The binder covers a largely helical surface on its target, an actinomycete carrier domain-containing protein. Exposed methionine, isoleucine and leucine side chains form a greasy patch there, bordered by charged residues and a loop with backbone groups available for hydrogen bonding.

The target sequence: MTDRETLAGRQTPAGRETPAGDALDERFVELLRGVLPAAKRAEPITPDLDLKAAGLDSMATIELLLRLENAYRVTLPDSALNGRTFATPAAVWSAVEEQREA

The starting nanobody: EVQLVESGGGLVQPGGSLRLSCAASGFTFSEFDFSWVRQAPGKGLEWIGRIDNGGSTSYNPSLKSLVTISRDNSKNTLYLQMNSLRAEDTATYYCATATEDYITDRLTIYWGQGTTVTVSS

In silico complex, binder last:
Amino acid sequence: MTDRETLAGRQTPAGRETPAGDALDERFVELLRGVLPAAKRAEPITPDLDLKAAGLDSMATIELLLRLENAYRVTLPDSALNGRTFATPAAVWSAVEEQREA
Amino acid sequence: EVQLVESGGGLVQPGGSLRLSCAASGFTFSEFDFSWVRQAPGKGLEWIGRIDNGGSTSYNPSLKSLVTISRDNSKNTLYLQMNSLRAEDTATYYCATATEDYITDRLTIYWGQGTTVTVSS
């Protein structure tokens, strides 16, 4: 078993391969990139990116919400409108997928 | 209590221009950012653009050439200027703002009642 060398940030643990989670849809990633500040748009959009640290403020969240609802033809419930849902790309995507599967 | 009231909608001919207003009360207007959003009949909500408390704006790329957002902090009023209007711009137009309660982690979006713009000959 090889120790995983880690830069700052989140990494999938080494050893047996353990996928971190579902791959993010390319369309979703591009929508998300479009609501972030231009200075941050060249940076990788990983499933665990801290969106508030990347510049997702309350108004950008409104923009993202509306773009996602139109693109995926879903309506996120009021219970999803919180900082936990919009903390990372993975959390946002999970909220979208939950409404697509319902 | 946060209140937003849109006005200035009505019937306008294609190619025309219209300025919508959003009167705000119940909070310190100059400290808040605002968005304009619209909903065409039978369609979902469409984000138009935003303006922050310092006056910086950002727009939906598909609408950028047609709209201008501005604010007058002395009148607690947000504006949406629309030019070169087309039939597909027929919609109810809403202004919005949001608050985040850092204790409960709840994001609350406040919407106005909307004002209807009809673009027709």
């Amino acid at each position: 078993m090889t120790d995983r060398e880690t830069l700052a940030g989140r990494q999938t643990p080494a050893g047996r391969e353990t996928p971190a989670g579902d791959a993010l849809d390319e369309r979703f990633v591009e929508l998300l990139r479009g609501v972030l500040p231009a200075a941050k748009r060249a940076e990788p959009i990983t499933p665990d990116l801290d969106l508030k640290a990347a510049g997702l403020d309350s108004m950008a969240t409104i923009e993202l919400l509306l773009r996602l609802e139109n693109a995926y033809r879903v309506t996120l419930p009021d219970s999803a409108l919180n900082g936990r849902t919009f903390a990372t790309p993975a959390a946002v995507w999970s909220a979208v997928e939950e409404q697509r599967e319902a | 209590e946060v209140q937003l009231v849109e006005s200035g909608g009505g019937l306008v001919q294609p190619g025309g221009s219209l300025r919508l207003s959003c009167a705000a009360s119940g909070f310190t207007f100059s400290e808040f950012d605002f968005s304009w959003v619209r909903q065409a009949p039978g369609k979902g909500l469409e984000w138009i653009g935003r303006i922050d408390n310092g006056g910086s704006t950002s727009y939906n790329p598909s609408l950028k050439s047609l709209v201008t957002i501005s604010r007058d902090n002395s009148k607690n009023t947000l504006y949406l200027q629309m030019n070169s209007l087309r039939a597909e711009d027929t919609a109810t137009y809403y202004c919005a703002t949001a608050t985040e309660d850092y204790i409960t982690d709840r994001l609350t979006i406040y919407w106005g009642q909307g004002t209807t713009v009809t673009v027709s000959s």

All structures and outcomes here are computed predictions, unconfirmed by experiment. Numbering runs sequentially along each chain, without an antibody scheme, and residues belong to the binder unless marked as the target's.

At the start, framework residues Val37, Leu45 and Trp47 gather around target Leu66. Arg50 and Glu100 form salt bridges with target Asp57 and Lys52 respectively, while CDR3 pairs its backbone with target Leu81 and Gly83. Each variant is made from, and compared with, the working design, meaning the best so far.

What happens with F34M/D105N, which puts a flexible side chain in CDR1 and removes a charge from CDR3?

Result: The variant scores below the working design. Asp105 ordinarily hydrogen bonds to the backbone of target Gly83 and Arg84, while Phe34 grazes target Met59. The variant cannot be placed reliably, so the fate of those contacts is unknown.

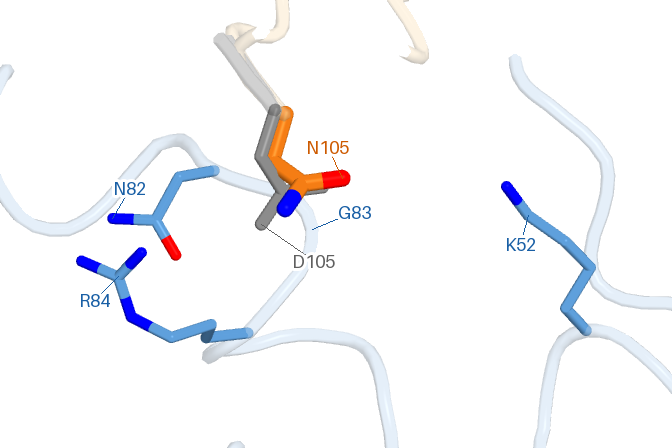
D105N beside target Lys52, Asn82, Gly83 and Arg84, with the old side chain gray, the new one orange and target residues blue. Each close-up shows one of several predicted models, with close polar atoms joined by dashes; the text goes by what most predictions agree on, which may be fewer bonds.

Does E100D/R106K, which keeps both CDR3 charges, make a difference?

Result: The modelled interaction gets weaker. Asp100 retains the salt bridge to target Lys52. Lys106 brushes target Leu81, as arginine does, plus target Asp78 and Asn82, and Ala98 gains contact with target Ile62. These contacts do not explain the decline.

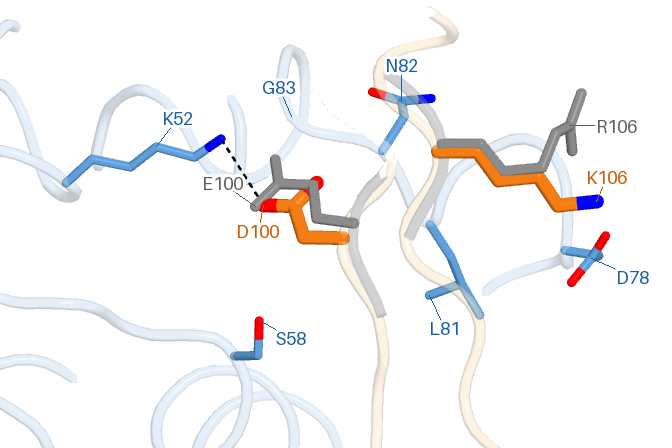
E100D/R106K with target Lys52, Asp78, Leu81 and Asn82.

How does CDR1 respond to D33V/F34M?

Result: This variant is predicted to bind more weakly. Asp33 rests against target Met59, which Phe34 just reaches. Valine might seem a natural partner for methionine, but no dependable arrangement emerges to show what it does.

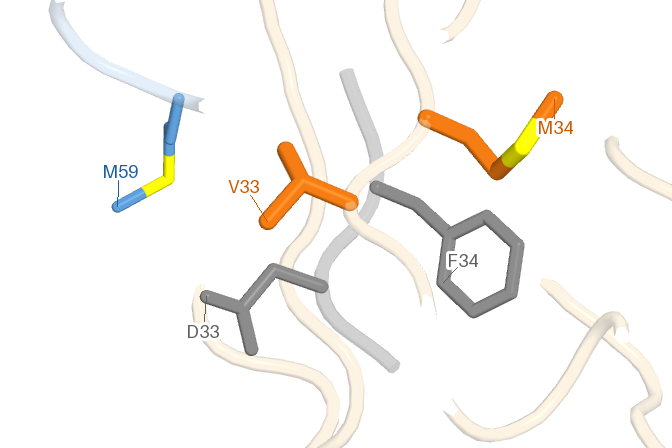
D33V/F34M beside target Met59.

What about R50Y/T97V, with an aromatic ring in CDR2 and one less hydroxyl in CDR3?

Result: The modelled interface deteriorates, and its geometry is uncertain. Arg50 pairs with target Asp57 and lies against target Met59, which Thr97 only skims. Tyrosine cannot supply the positive charge, a plausible cost.

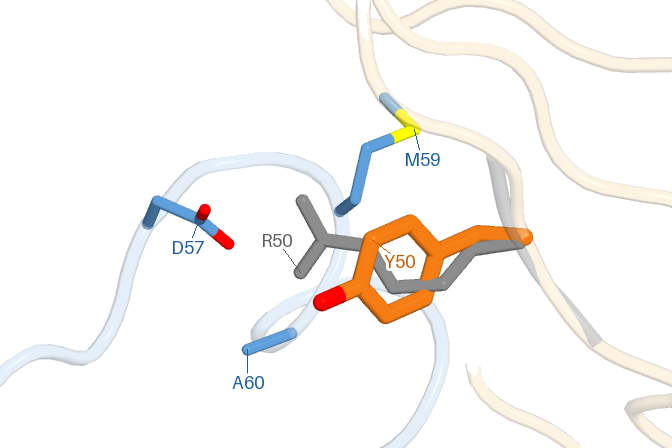
R50Y overlaid on the earlier pose, with target Asp57, Met59 and Ala60.

Where does F34M/G54E lead, adding an acid to CDR2 alongside the CDR1 methionine?

Result: A weaker binder is expected. Gly54 has no consistent target contact and Phe34 only a faint one with target Met59. Without a trustworthy pose for the variant, the cause stays open.

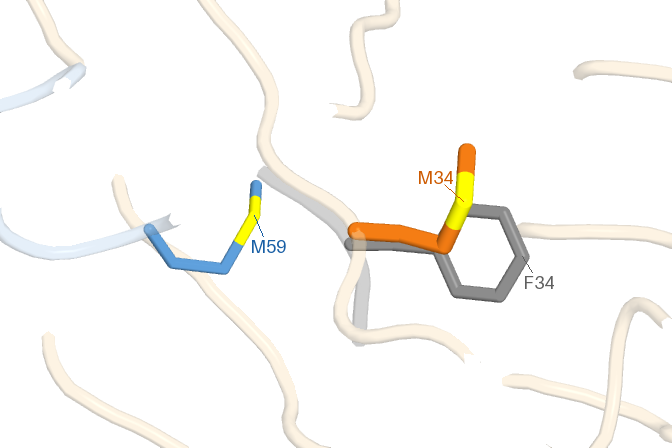
F34M next to target Met59.

What follows from L107M/T108I, at neighbouring CDR3 positions?

Result: The variant scores about level with the working design, which is retained. Like leucine, Met107 lies against target Thr61 and shares a backbone hydrogen bond with target Leu81. Position 108 makes no steady contact either way. Methionine apparently can fill leucine's nonpolar role.

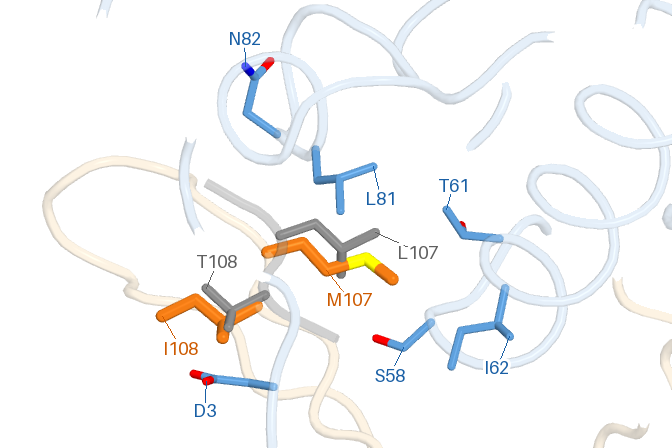
L107M/T108I near target Thr61, Ile62 and Leu81, with the old binder overlaid on the new pose.

What if R106T/L107R moves the positive charge one step along CDR3?

Result: Predicted binding weakens. Arg106 hardly meets target Leu81, whereas Leu107 sits against target Thr61. Burying a charge in leucine's place could be costly, although the new contacts are unresolved.

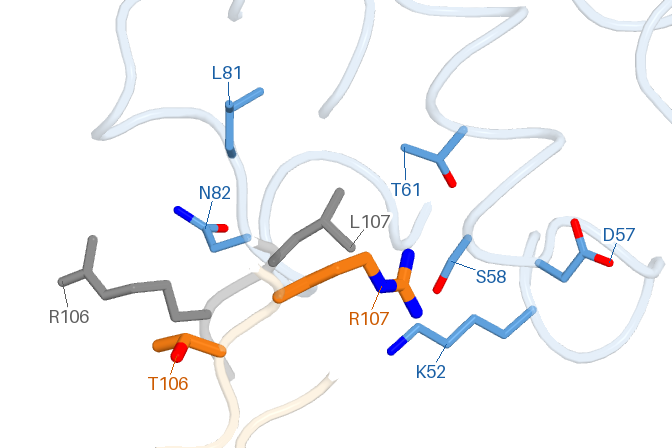
R106T/L107R overlaid on the earlier pose, with target Thr61, Leu81 and Asn82.

How do the smaller side chains of R50S/L107V fare?

Result: They score below the working design, with no reliable placement. Serine cannot reproduce the salt bridge from Arg50 to target Asp57, and valine has less reach than Leu107 toward target Thr61. Either could matter.

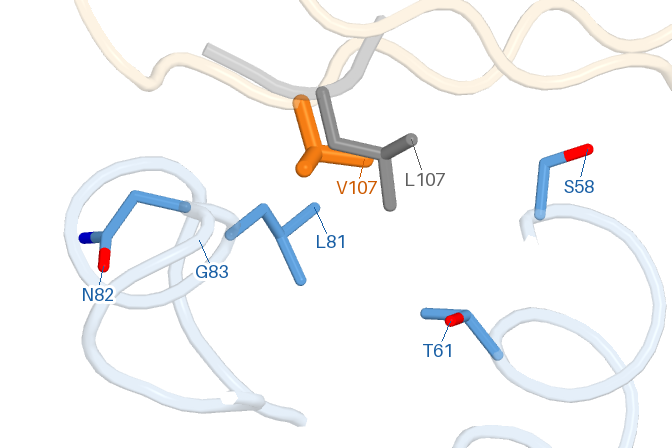
L107V among target Ser58, Thr61 and Leu81.

Does a hydrophobic pair in CDR1 and CDR2, D33L/R50M, suit this surface?

Result: The modelled interaction weakens. Both original residues touch target Met59, and Arg50 also pairs with target Asp57. The new pose is uncertain, but extra grease seems a poor exchange for these charges.

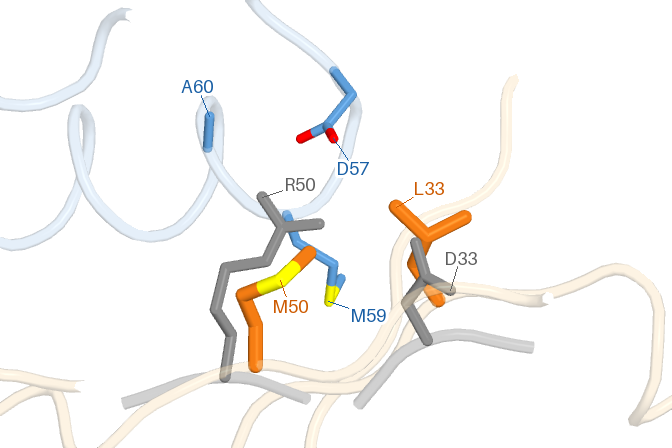
D33L/R50M with target Asp57, Met59 and Ala60.

What comes of D33I/E100L, replacing acids in CDR1 and CDR3 with hydrocarbons?

Result: The variant scores far below the working design and cannot be positioned with confidence. Leucine cannot make Glu100's salt bridge to target Lys52, while isoleucine alters a neighbour of target Met59. The missing charge pair may contribute, but its share is not isolated.

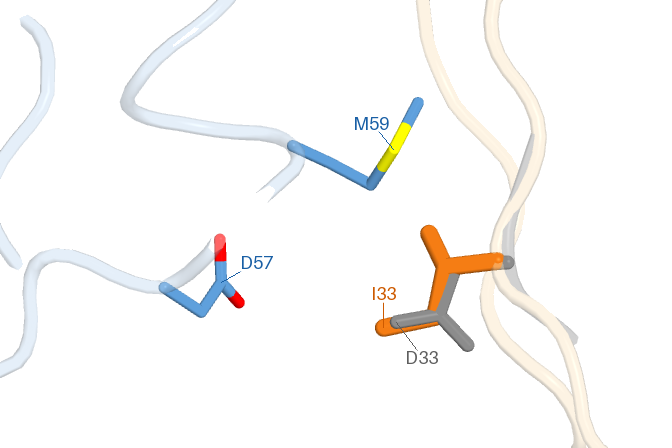
D33I beside target Asp57 and Met59.

Do two fairly conservative changes, F34M/R106K, shift the outcome?

Result: The variant is expected to be a weaker binder. Phe34 and Arg106 make only glancing contact with target Met59 and Leu81 respectively, and no clear pose explains the loss. Every variant containing F34M has declined, perhaps because phenylalanine supports the nanobody's own core.

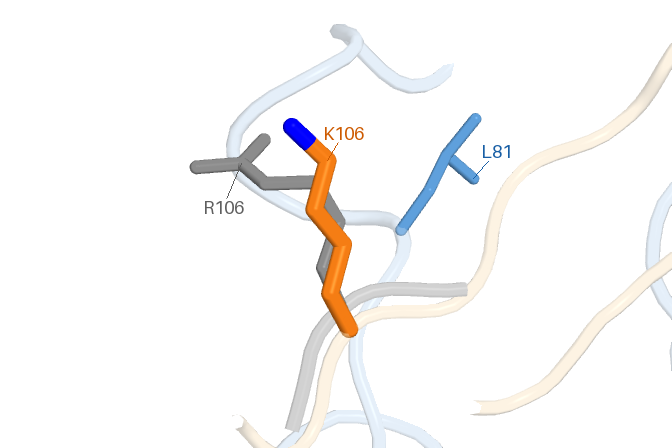
R106K next to target Leu81.

What does R50F/I109M do across CDR2 and CDR3?

Result: The modelled interface deteriorates. Phenylalanine removes the charge facing target Asp57, and methionine replaces the branched Ile109 that rests on target Ile62. Both are possible causes, since the new arrangement is undetermined.

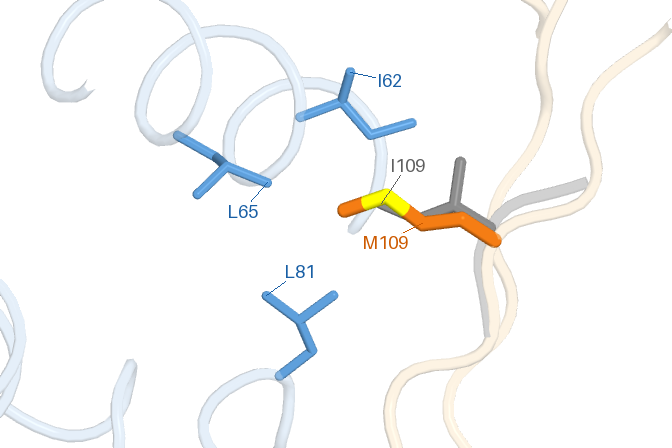
I109M with target Ile62, Leu65 and Leu81.

How about F34V/L107N, smaller in CDR1 and more polar in CDR3?

Result: It is predicted to bind more weakly, in no well-defined orientation. Asparagine may suit the spot against target Thr61 less well than leucine. Losing the Phe34 ring could also matter, despite its marginal contact with target Met59.

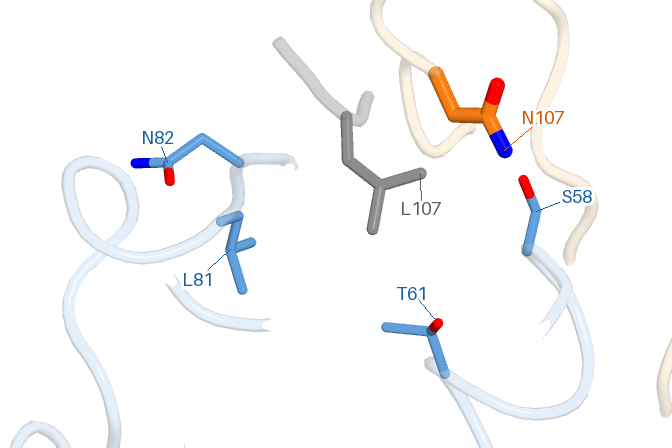
L107N overlaid on the earlier pose, with target Ser58, Thr61 and Leu81.

What is the effect of two aromatics, D33W/R50Y, in CDR1 and CDR2?

Result: The pair scores below the working design. Both original side chains adjoin target Met59, so large rings might crowd it, and tyrosine cannot form the salt bridge to target Asp57. No reliable structure is available to check either idea.

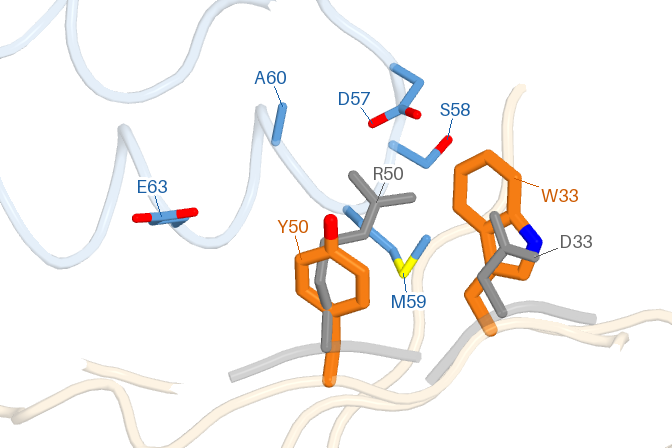
D33W/R50Y with target Asp57, Met59 and Glu63.

Does T99S/Y102E, trimming one CDR3 residue and making another acidic, change anything?

Result: The modelled interaction gets stronger, and this becomes the working design. Neither position touches the target consistently before or after, so contacts do not explain the gain. An effect on loop shape or overall charge is possible.

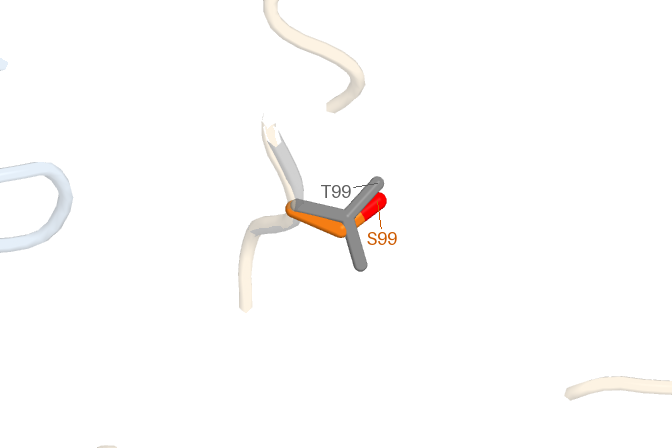
T99S, with no target residue close enough to be drawn.

On this background, how does D33H/T108I perform in CDR1 and CDR3?

Result: Weaker binding is predicted, and the changes are dropped. His33 keeps the contact with target Met59 and removes a like charge near target Asp57, while position 108 still lacks a steady partner. Trp47 gains contact with target Arg67, but Asp105 loses its packing against target Gly83. Relieving an apparent repulsion does not guarantee a gain.

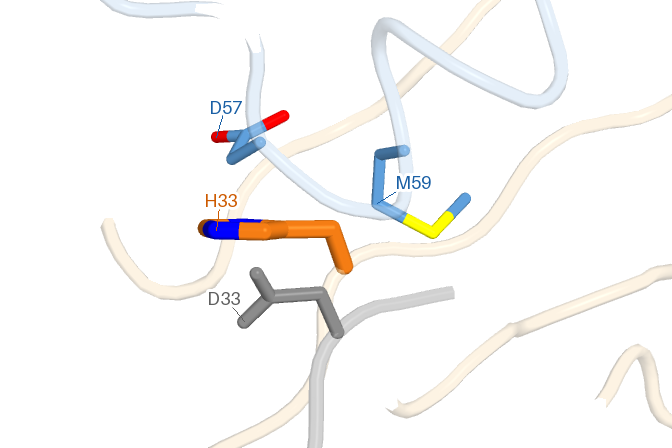
D33H beside target Asp57 and Met59.

What happens when D105T/L107I brings two beta-branched residues into CDR3?

Result: The variant is predicted to bind more tightly, and both changes carry forward. Thr105 keeps the hydrogen bonding to target Gly83, though not the packing there or the bond to target Arg84. Ile107 retains the backbone bond to target Leu81, and its packing moves from target Thr61 to target Leu81 and Asn82. Beta branching favors extended backbones, which may suit this pairing of loops.

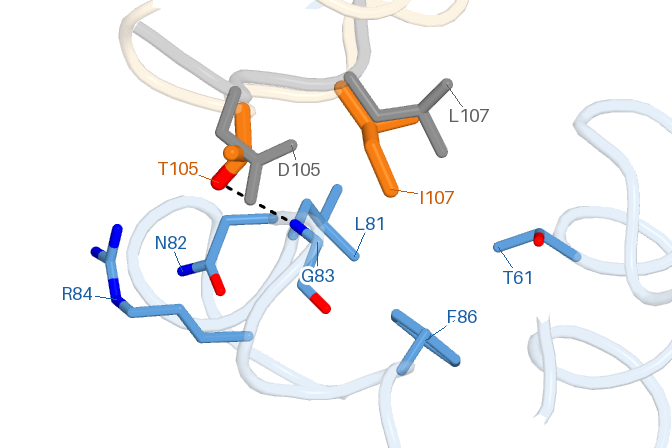
D105T/L107I near target Thr61 and Leu81 through Arg84, with the old binder overlaid on the new pose.

What does paring back CDR1 and CDR3 with S35G/R106A do?

Result: The modelled interface improves, giving a new working design. Position 35 still only grazes target Met59, as position 106 does target Leu81 and Asn82. Elsewhere, Trp47 now settles against target Met59 and Ile62 and hydrogen bonds to target Glu63. Smaller residues may let the framework seat more closely, though neither change is tested alone.

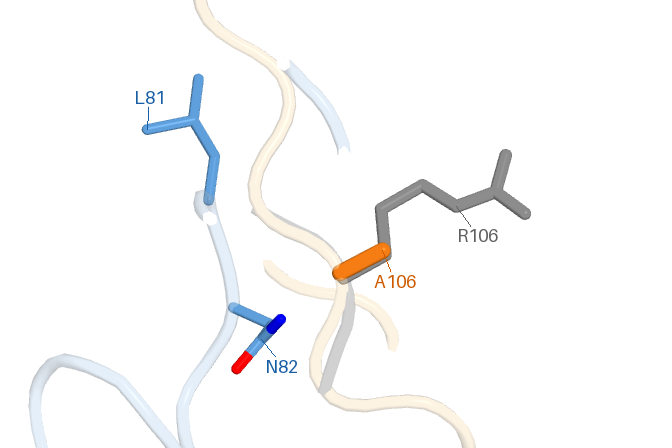
R106A beside target Leu81 and Asn82.

How does F34L/I107L fare, putting leucine in CDR1 and restoring it in CDR3?

Result: It scores below the working design and is set aside. Leu34, like phenylalanine, just reaches target Met59. Leu107 keeps its bond and packing with target Leu81 but trades target Asn82 for target Ser58 and Thr61. That shift or the missing ring could be responsible.

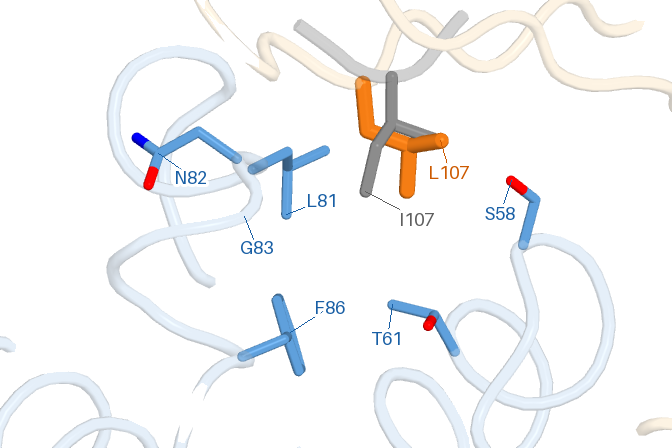
I107L with target Ser58, Thr61, Leu81 and Asn82.

The best design overall carries S35G/T99S/Y102E/D105T/R106A/L107I. It scores far above the start, and its interface is predicted with confidence.

Its sequence: EVQLVESGGGLVQPGGSLRLSCAASGFTFSEFDFGWVRQAPGKGLEWIGRIDNGGSTSYNPSLKSLVTISRDNSKNTLYLQMNSLRAEDTATYYCATASEDEITTAITIYWGQGTTVTVSS

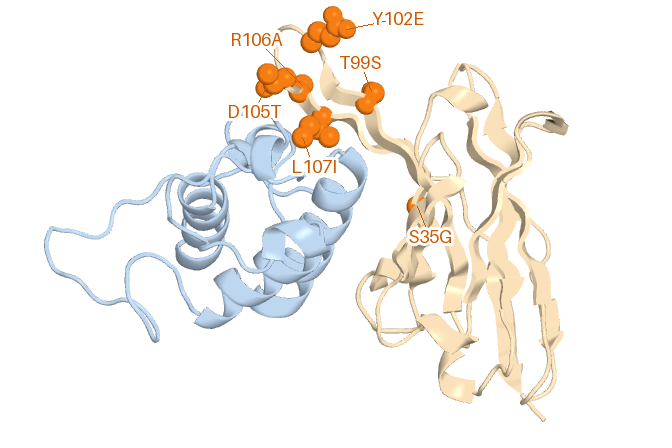
The whole final complex, with the target pale blue, the binder pale orange and side chains that differ from the start as orange spheres.

For this target, the predictions favor a hydrophobic centre: Val37 and Leu45 on target Leu66, Ala98 and Ile109 on target Ile62, and Trp47 across target Met59, Ile62 and Glu63. Beside it they favor complementary charges, with Arg50 facing target Asp57 and Glu100 facing target Lys52. CDR3 does best with Thr105 and nonpolar Ile107 together, pairing backbones with target Gly83 and Leu81. Small residues at 35 and 106, and Ser99 with Glu102, are also favored as pairs, despite little direct contact.

The predictions argue against uncharged replacements for the salt-bridging residues, polar or charged side chains at 107, and replacing Asp33 or Phe34. Because all changes come in pairs, these cautions reflect recurring patterns and do not establish the cost of any single change.